Scientist: The target is an RNA-binding protein from Nitrososphaerota, possibly one domain of it: MKNAGSIMHIAGSGRAIIRLKAALPEGQVLYDSKGTKVARVMELIGPVSGPMASAALLTNNTKKSAGSDVFTKDGPAGGRR

The starting binder is a nanobody: QVQLVESGGGSVQAGGSLRLSCAASGSTFSTHVMAWFRQAPGKGREGVAVIVGVPVSFDAVKGRFTISQDNAKNTLYLQMNSLKPEDTAMYYCAAVSKDRGFIRFSRPESYQYWGQGTQVTVSS

Where do they meet?

Colleague: Every structure and outcome here is a computational prediction about the interface, not a measurement. Numbering is sequential along each chain. The binder's CDR3 pairs its backbone with target L44 and G46 and forms salt bridges to target E43. CDR2 covers target A23 through E26, and all three CDRs reach target V48. This design is our initial baseline.

Scientist: Binder R100 grazes target P47, while R104 salt-bridges target E43 and rests on I45. Assume R100Q/R104L is introduced. Is binding predicted to drop?

Colleague: Yes, it's predicted to drop. Q100 has no stable contact, and L104 keeps only target I45. The lost salt bridge may contribute, though the edits aren't separated.

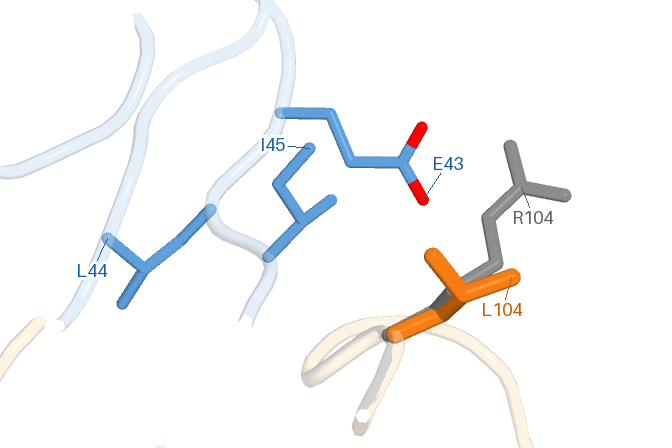
R104L beside target E43, L44 and I45, with the old side chain gray, the new one orange and target residues blue. These views use one predicted model apiece and draw its polar contacts as dashes; the text counts only contacts that most of the models share.

Scientist: Binder V56 sits against target L24, P25 and L44, and R107 salt-bridges target E43. Does V56S/R107T weaken binding?

Colleague: Yes, in the prediction it does. S56 hydrogen-bonds to the target's L24 backbone and T107 to its E43, while binder V52 and V54 leave target A23. The new bonds probably don't repay the lost packing and charge pairing.

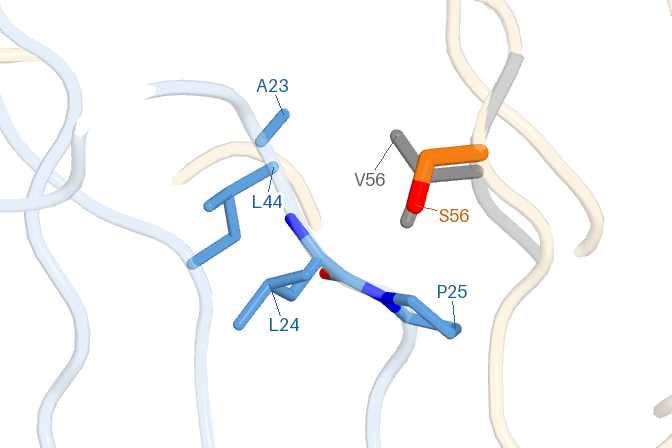
V56S beside target A23, L24, P25 and L44.

Scientist: Binder F58 leans on target E26, and K98 on target V48. Say we change them along with V56, as V56A/F58Y/K98R. Gain, loss, or no real change?

Colleague: A large predicted loss. Y58 and R98 keep those partners, but A56 only brushes target L24 and P25. Alanine may be too small for that hydrophobic patch.

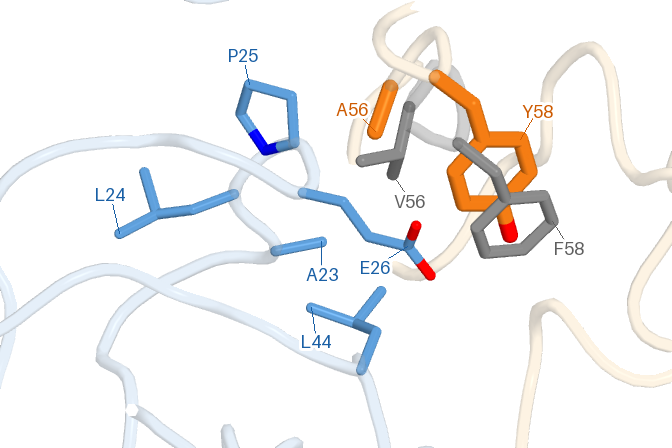
V56A/F58Y beside target L24, P25, E26 and L44.

Scientist: Binder S57 skims target P25 and E26, next to the F58 contact. With S57I/F58L, is binding predicted to drop?

Colleague: No, it's predicted to stay about level, so the baseline stands. I57 remains peripheral and L58 still meets target E26, suggesting that contact needs no aromatic ring.

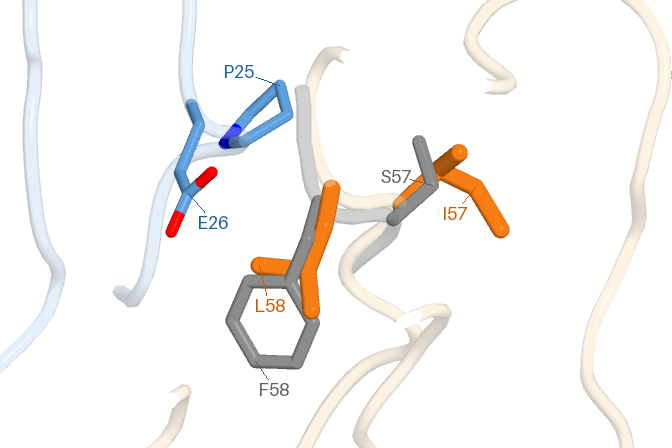
S57I/F58L beside target P25 and E26.

Scientist: Binder I103 shares a backbone hydrogen bond with target G46. Does I103F weaken binding?

Colleague: Yes, predicted binding weakens. F103 keeps the bond and adds packing against target V48, so the contacts don't explain this result.

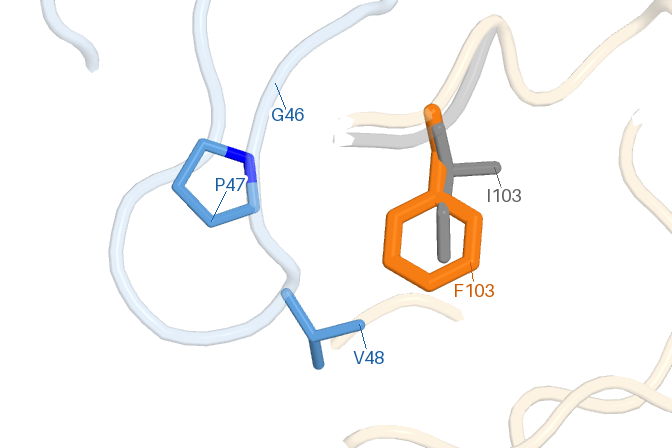
I103F beside target G46, P47 and V48.

Scientist: Binder V33 touches target V48, and V54 target A23. F105 bonds backbone to backbone with target L44 and lies across L44, I45, G46 and V48. Is V33L/V54G/F105Y a gain, a loss, or neither?

Colleague: A predicted loss. L33 keeps its partner, and Y105 adds hydrogen bonds to the target backbone at G46, P47 and V48, but G54 loses target A23. Glycine may loosen CDR2, although this round can't assign blame.

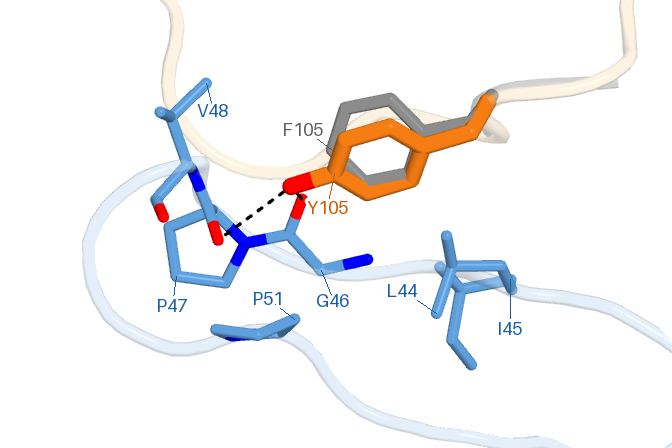
F105Y beside target L44 through V48.

Scientist: Binder D59 touches target E26 and bonds to it through its own backbone. K98 meets target V48, and G101 grazes target G46 and P47. Assume D59F/K98W/G101M. Is binding expected to drop?

Colleague: No, it's expected to stay about level, and the edits aren't kept. F59 additionally reaches target G27 and M42, binder S57 gains a backbone bond to target E26, and W98 and M101 have unchanged contacts. Extra contact needn't mean improvement.

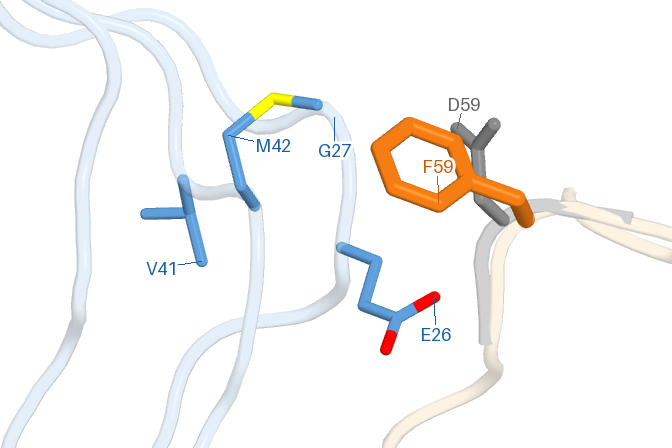
D59F beside target E26, G27 and M42.

Scientist: Binder F102 covers target I45 and G46, with V33 on target V48 and R100 near target P47. Does V33W/R100G/F102L weaken binding?

Colleague: Yes, sharply in the prediction. No reliable binding arrangement emerges, so there are no contacts to interpret. Crowding by tryptophan or loss of the F102 ring could contribute.

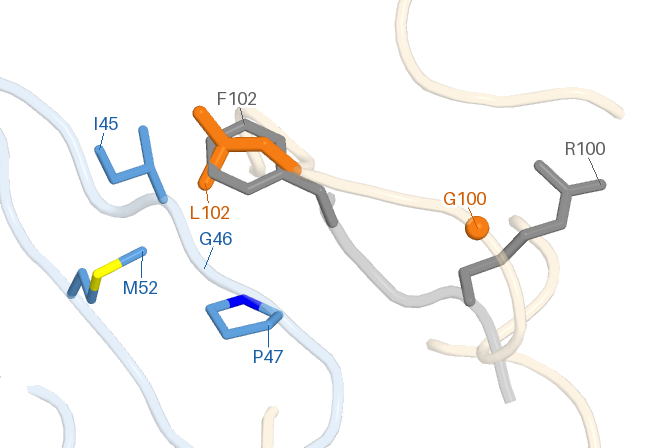
R100G/F102L with target I45, G46, P47 and M52.

Scientist: Say we engineer V56M/F102L, changing the valine on target L24, P25 and L44 and the ring on target I45 and G46. Gain, loss, or no real change?

Colleague: A large predicted loss, again without a dependable pose. F102L is common to both rounds, which makes it suspect, but it isn't isolated.

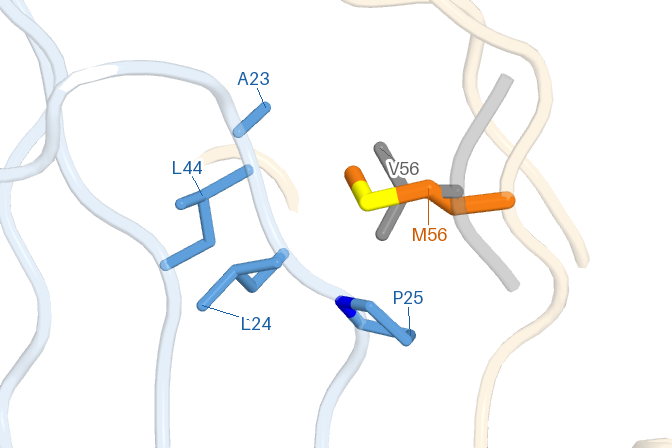
V56M with target A23, L24, P25 and L44.

Scientist: Binder F58 rests on target E26, and F105 on the target's L44 to V48 stretch. With F58Y/F105H, is binding predicted to drop?

Colleague: Yes, it's predicted to drop steeply, and the binder's placement becomes uncertain. Smaller, more polar histidine may suit that hydrophobic stretch poorly.

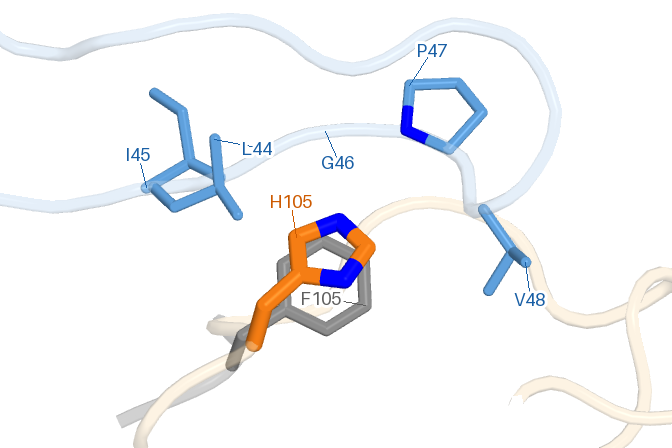
F105H with target L44 through V48.

Scientist: Binder V54 contacts target A23, F102 covers target I45 and G46, and I103 bonds to that glycine. Does V54N/F102S/I103P weaken binding?

Colleague: Yes, modelled binding is far weaker. N54 adds a bond to the target's A23 backbone and P103 keeps the G46 bond, but S102 leaves target I45 and makes only glancing contacts. Lost aromatic packing is a plausible cause, as is proline constraining the loop.

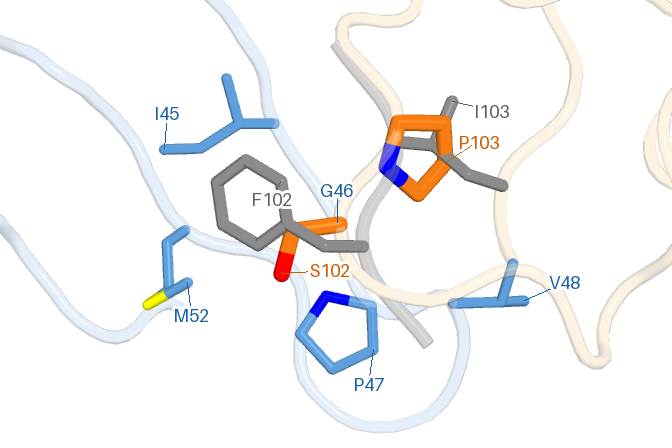
F102S/I103P beside target I45, G46, P47 and M52.

Scientist: Say we make D59S alone, where the binder's aspartate lies against target E26. Gain, loss, or no real change?

Colleague: A predicted gain, and this becomes the baseline. S59 keeps the backbone bond and adds another hydrogen bond to target E26. A small hydroxyl donor probably suits glutamate better than a second negative charge does. The earlier phenylalanine removes the charge too, but offers no donor.

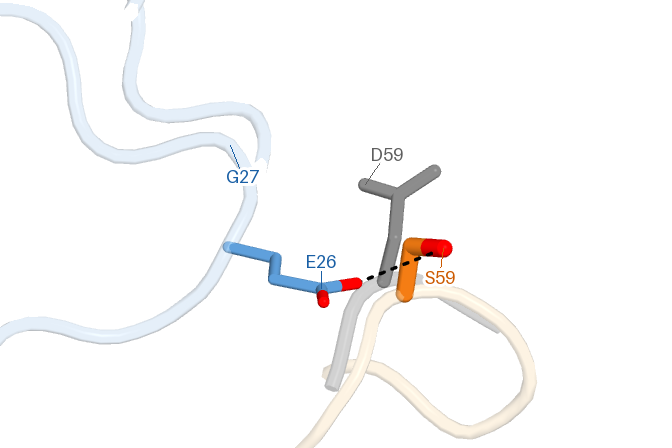
D59S beside target E26 and G27.

Scientist: Binder S106 only brushes target E26 and E43. Assume S106Y is added. Is binding predicted to drop?

Colleague: Yes, it's predicted to drop. Y106 bonds to the target's E26 backbone and presses against E26, E43 and L44, but binder V52 loses target V48 and F58 loses target E26. The larger ring seems to displace existing contacts.

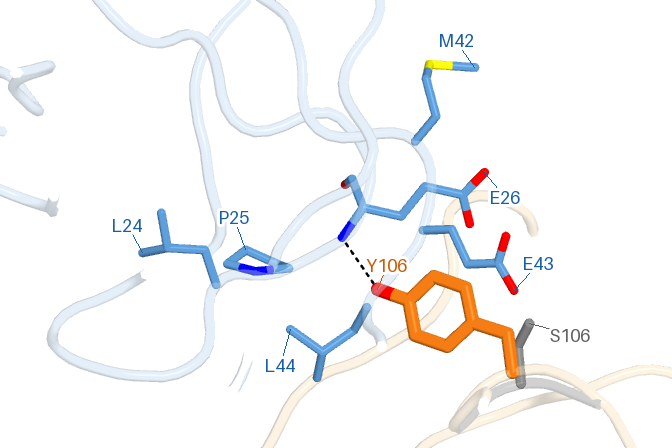
S106Y beside target E26, E43 and L44.

Scientist: Binder R100 grazes target P47, and F105 spans target L44, I45, G46 and V48. Does R100S/F105Y weaken binding?

Colleague: No, it strengthens predicted binding, and both edits join the baseline. S100 has no stable contact. Y105 keeps the backbone pairing and most of the packing, adding hydrogen bonds to the target backbone at G46 and V48. Binder V33 loses target V48, and V52 loses target L44. The hydroxyl plausibly helps, in which case the companion edits may account for the V33L/V54G/F105Y loss. R100S could also contribute.

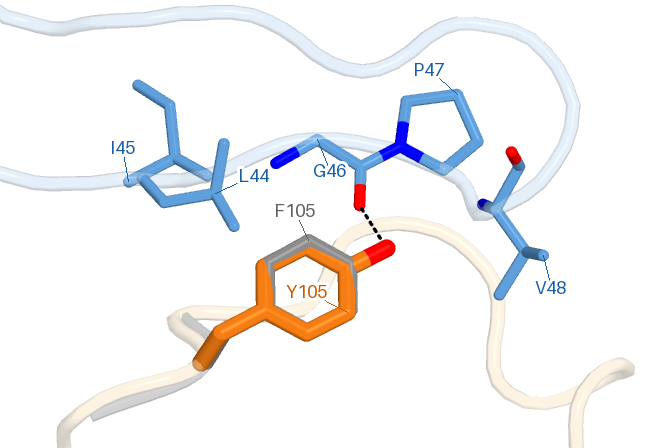
F105Y beside target L44, I45, G46, P47 and V48.

Scientist: Binder F58 touches target E26, and R104 engages target E43 and I45. Say we engineer F58Y/R104W. Gain, loss, or no real change?

Colleague: A predicted loss. Y58 hardly reaches target E26, W104 keeps only target I45, and binder S57 loses a backbone bond to target E26. A new bond from binder S106 to target E43 apparently doesn't compensate.

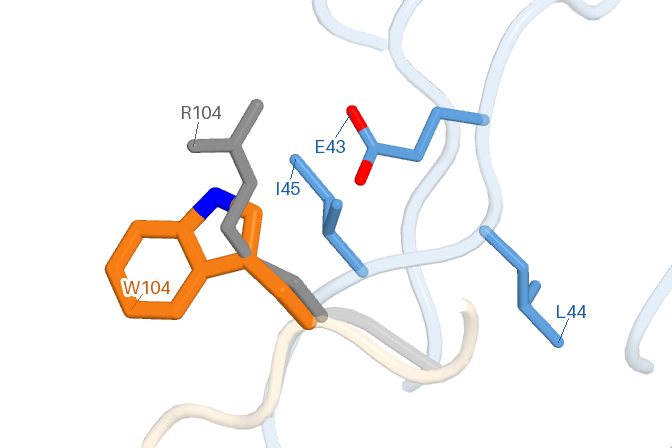
R104W beside target E43, L44 and I45.

Scientist: Binder G53 has no stable target contact. Assume it changes with that same pair, as G53N/F58Y/R104W. Is binding predicted to drop?

Colleague: No, it's predicted to rise, and all three enter the baseline. N53 bonds to the target backbone at K21 and A23 and rests on P51. Y58 meets target P25 and E26, W104 stays on target I45, and binder framework residue K62 bonds to target Q28. Only G53N distinguishes this from the previous round, so it earns the credit, probably by anchoring CDR2.

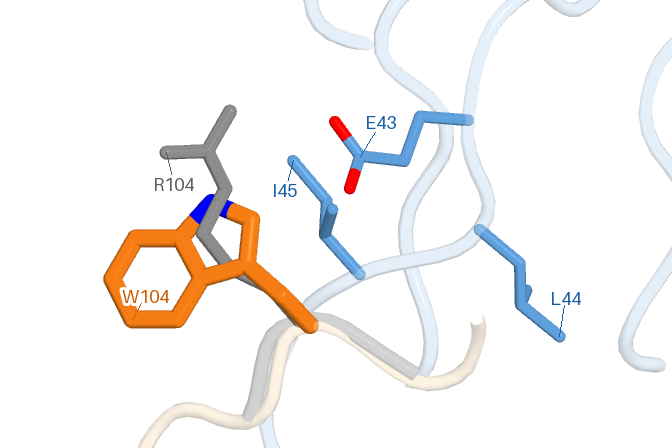
R104W with target E43, L44 and I45.

Scientist: Binder G101 skims target G46 and P47, and R107 salt-bridges target E43. Does G101S/R107K weaken binding?

Colleague: Yes, the predicted loss is large. K107 keeps the bridge and S101 grazes target P47, yet binder V52 and N53 leave target P51, and S59 loses its backbone bond to target E26. The local contacts don't explain so much damage, though a change in loop shape might.

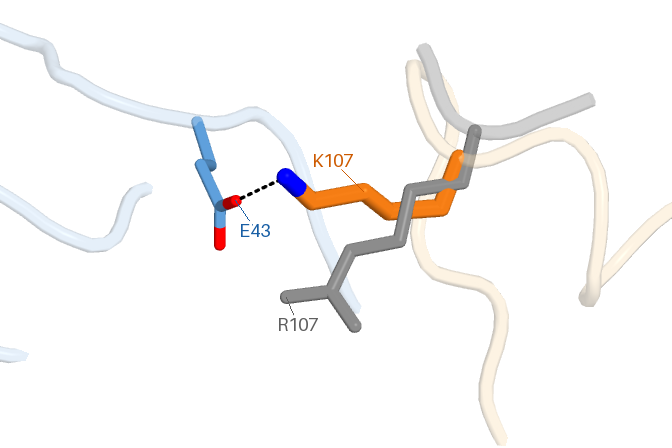
R107K beside target E43.

Scientist: Binder N53 holds target K21, A23 and P51, while F102 now covers target I45, G46 and M52. Is N53Y/F102I a gain, a loss, or neither?

Colleague: A large predicted loss. Y53 stays on target P51 but trades its two backbone partners for target V48, and I102 retains only target G46. Both loops probably lose anchorage.

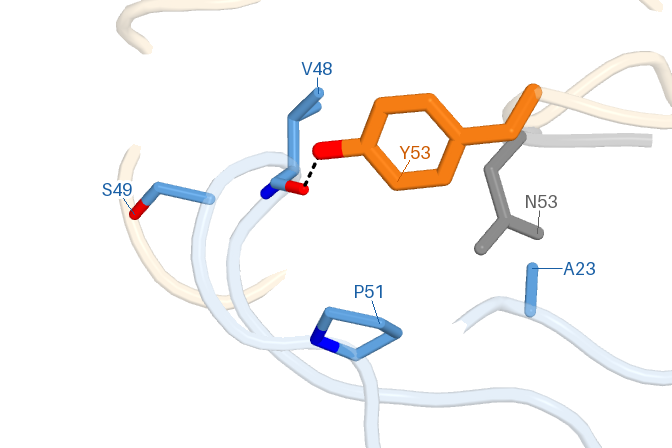
N53Y beside target A23, V48 and P51, with the old binder overlaid on the new pose.

Scientist: Binder S57 brushes target P25, and S59 bonds twice to target E26. With S57Q/S59G, is binding predicted to drop?

Colleague: Yes, it's predicted to drop. Q57 stays peripheral, G59 loses both bonds, and binder K62 releases target Q28. That fits the idea that serine secures this edge.

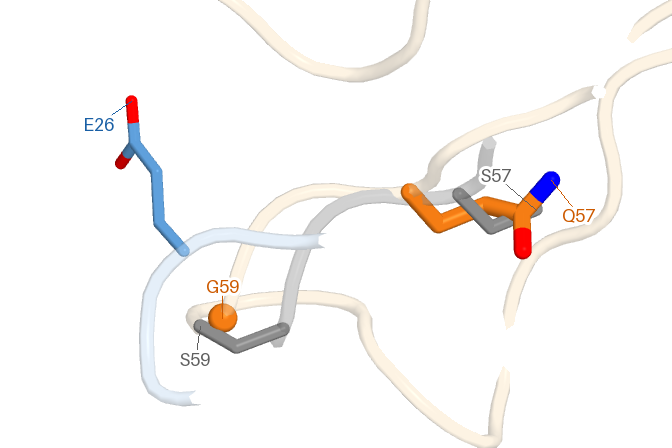
S57Q/S59G beside target E26.

Scientist: Which design is best overall?

Colleague: The one carrying G53N/F58Y/D59S/R100S/R104W/F105Y. Its interface is confidently modelled, and it's predicted to bind far better than the start: QVQLVESGGGSVQAGGSLRLSCAASGSTFSTHVMAWFRQAPGKGREGVAVIVNVPVSYSAVKGRFTISQDNAKNTLYLQMNSLKPEDTAMYYCAAVSKDSGFIWYSRPESYQYWGQGTQVTVSS

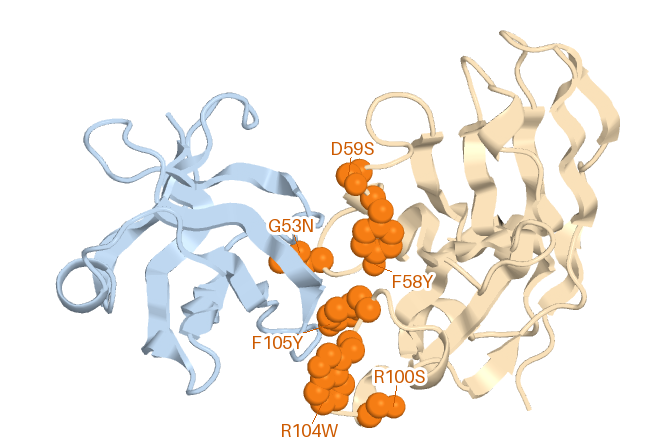
The final complex, with the target pale blue, the binder pale orange and side chains that differ from the start as orange spheres.

Scientist: So what does this target want from a binder?

Colleague: The predictions favor a CDR3 that pairs with the target backbone at L44 and G46, with I103 retained and aromatic F102 and Y105 covering the surface around target I45. Tyrosine also offers a hydroxyl to the target backbone. Binder R107 supplies a positive charge for target E43, while W104 is tolerated alongside N53 without a demonstrated benefit of its own.

In CDR2, they favor compact hydrophobic valines at 52, 54 and 56, asparagine at 53 for the target's K21 and A23 backbone, and serine at 59 for target E26. Those two polar edits have the clearest support.

They disfavor aromatic bulk at binder positions 103 and 106. Combined edits also argue, less directly, against replacing V54, V56, F102 or R107, or putting histidine at 105.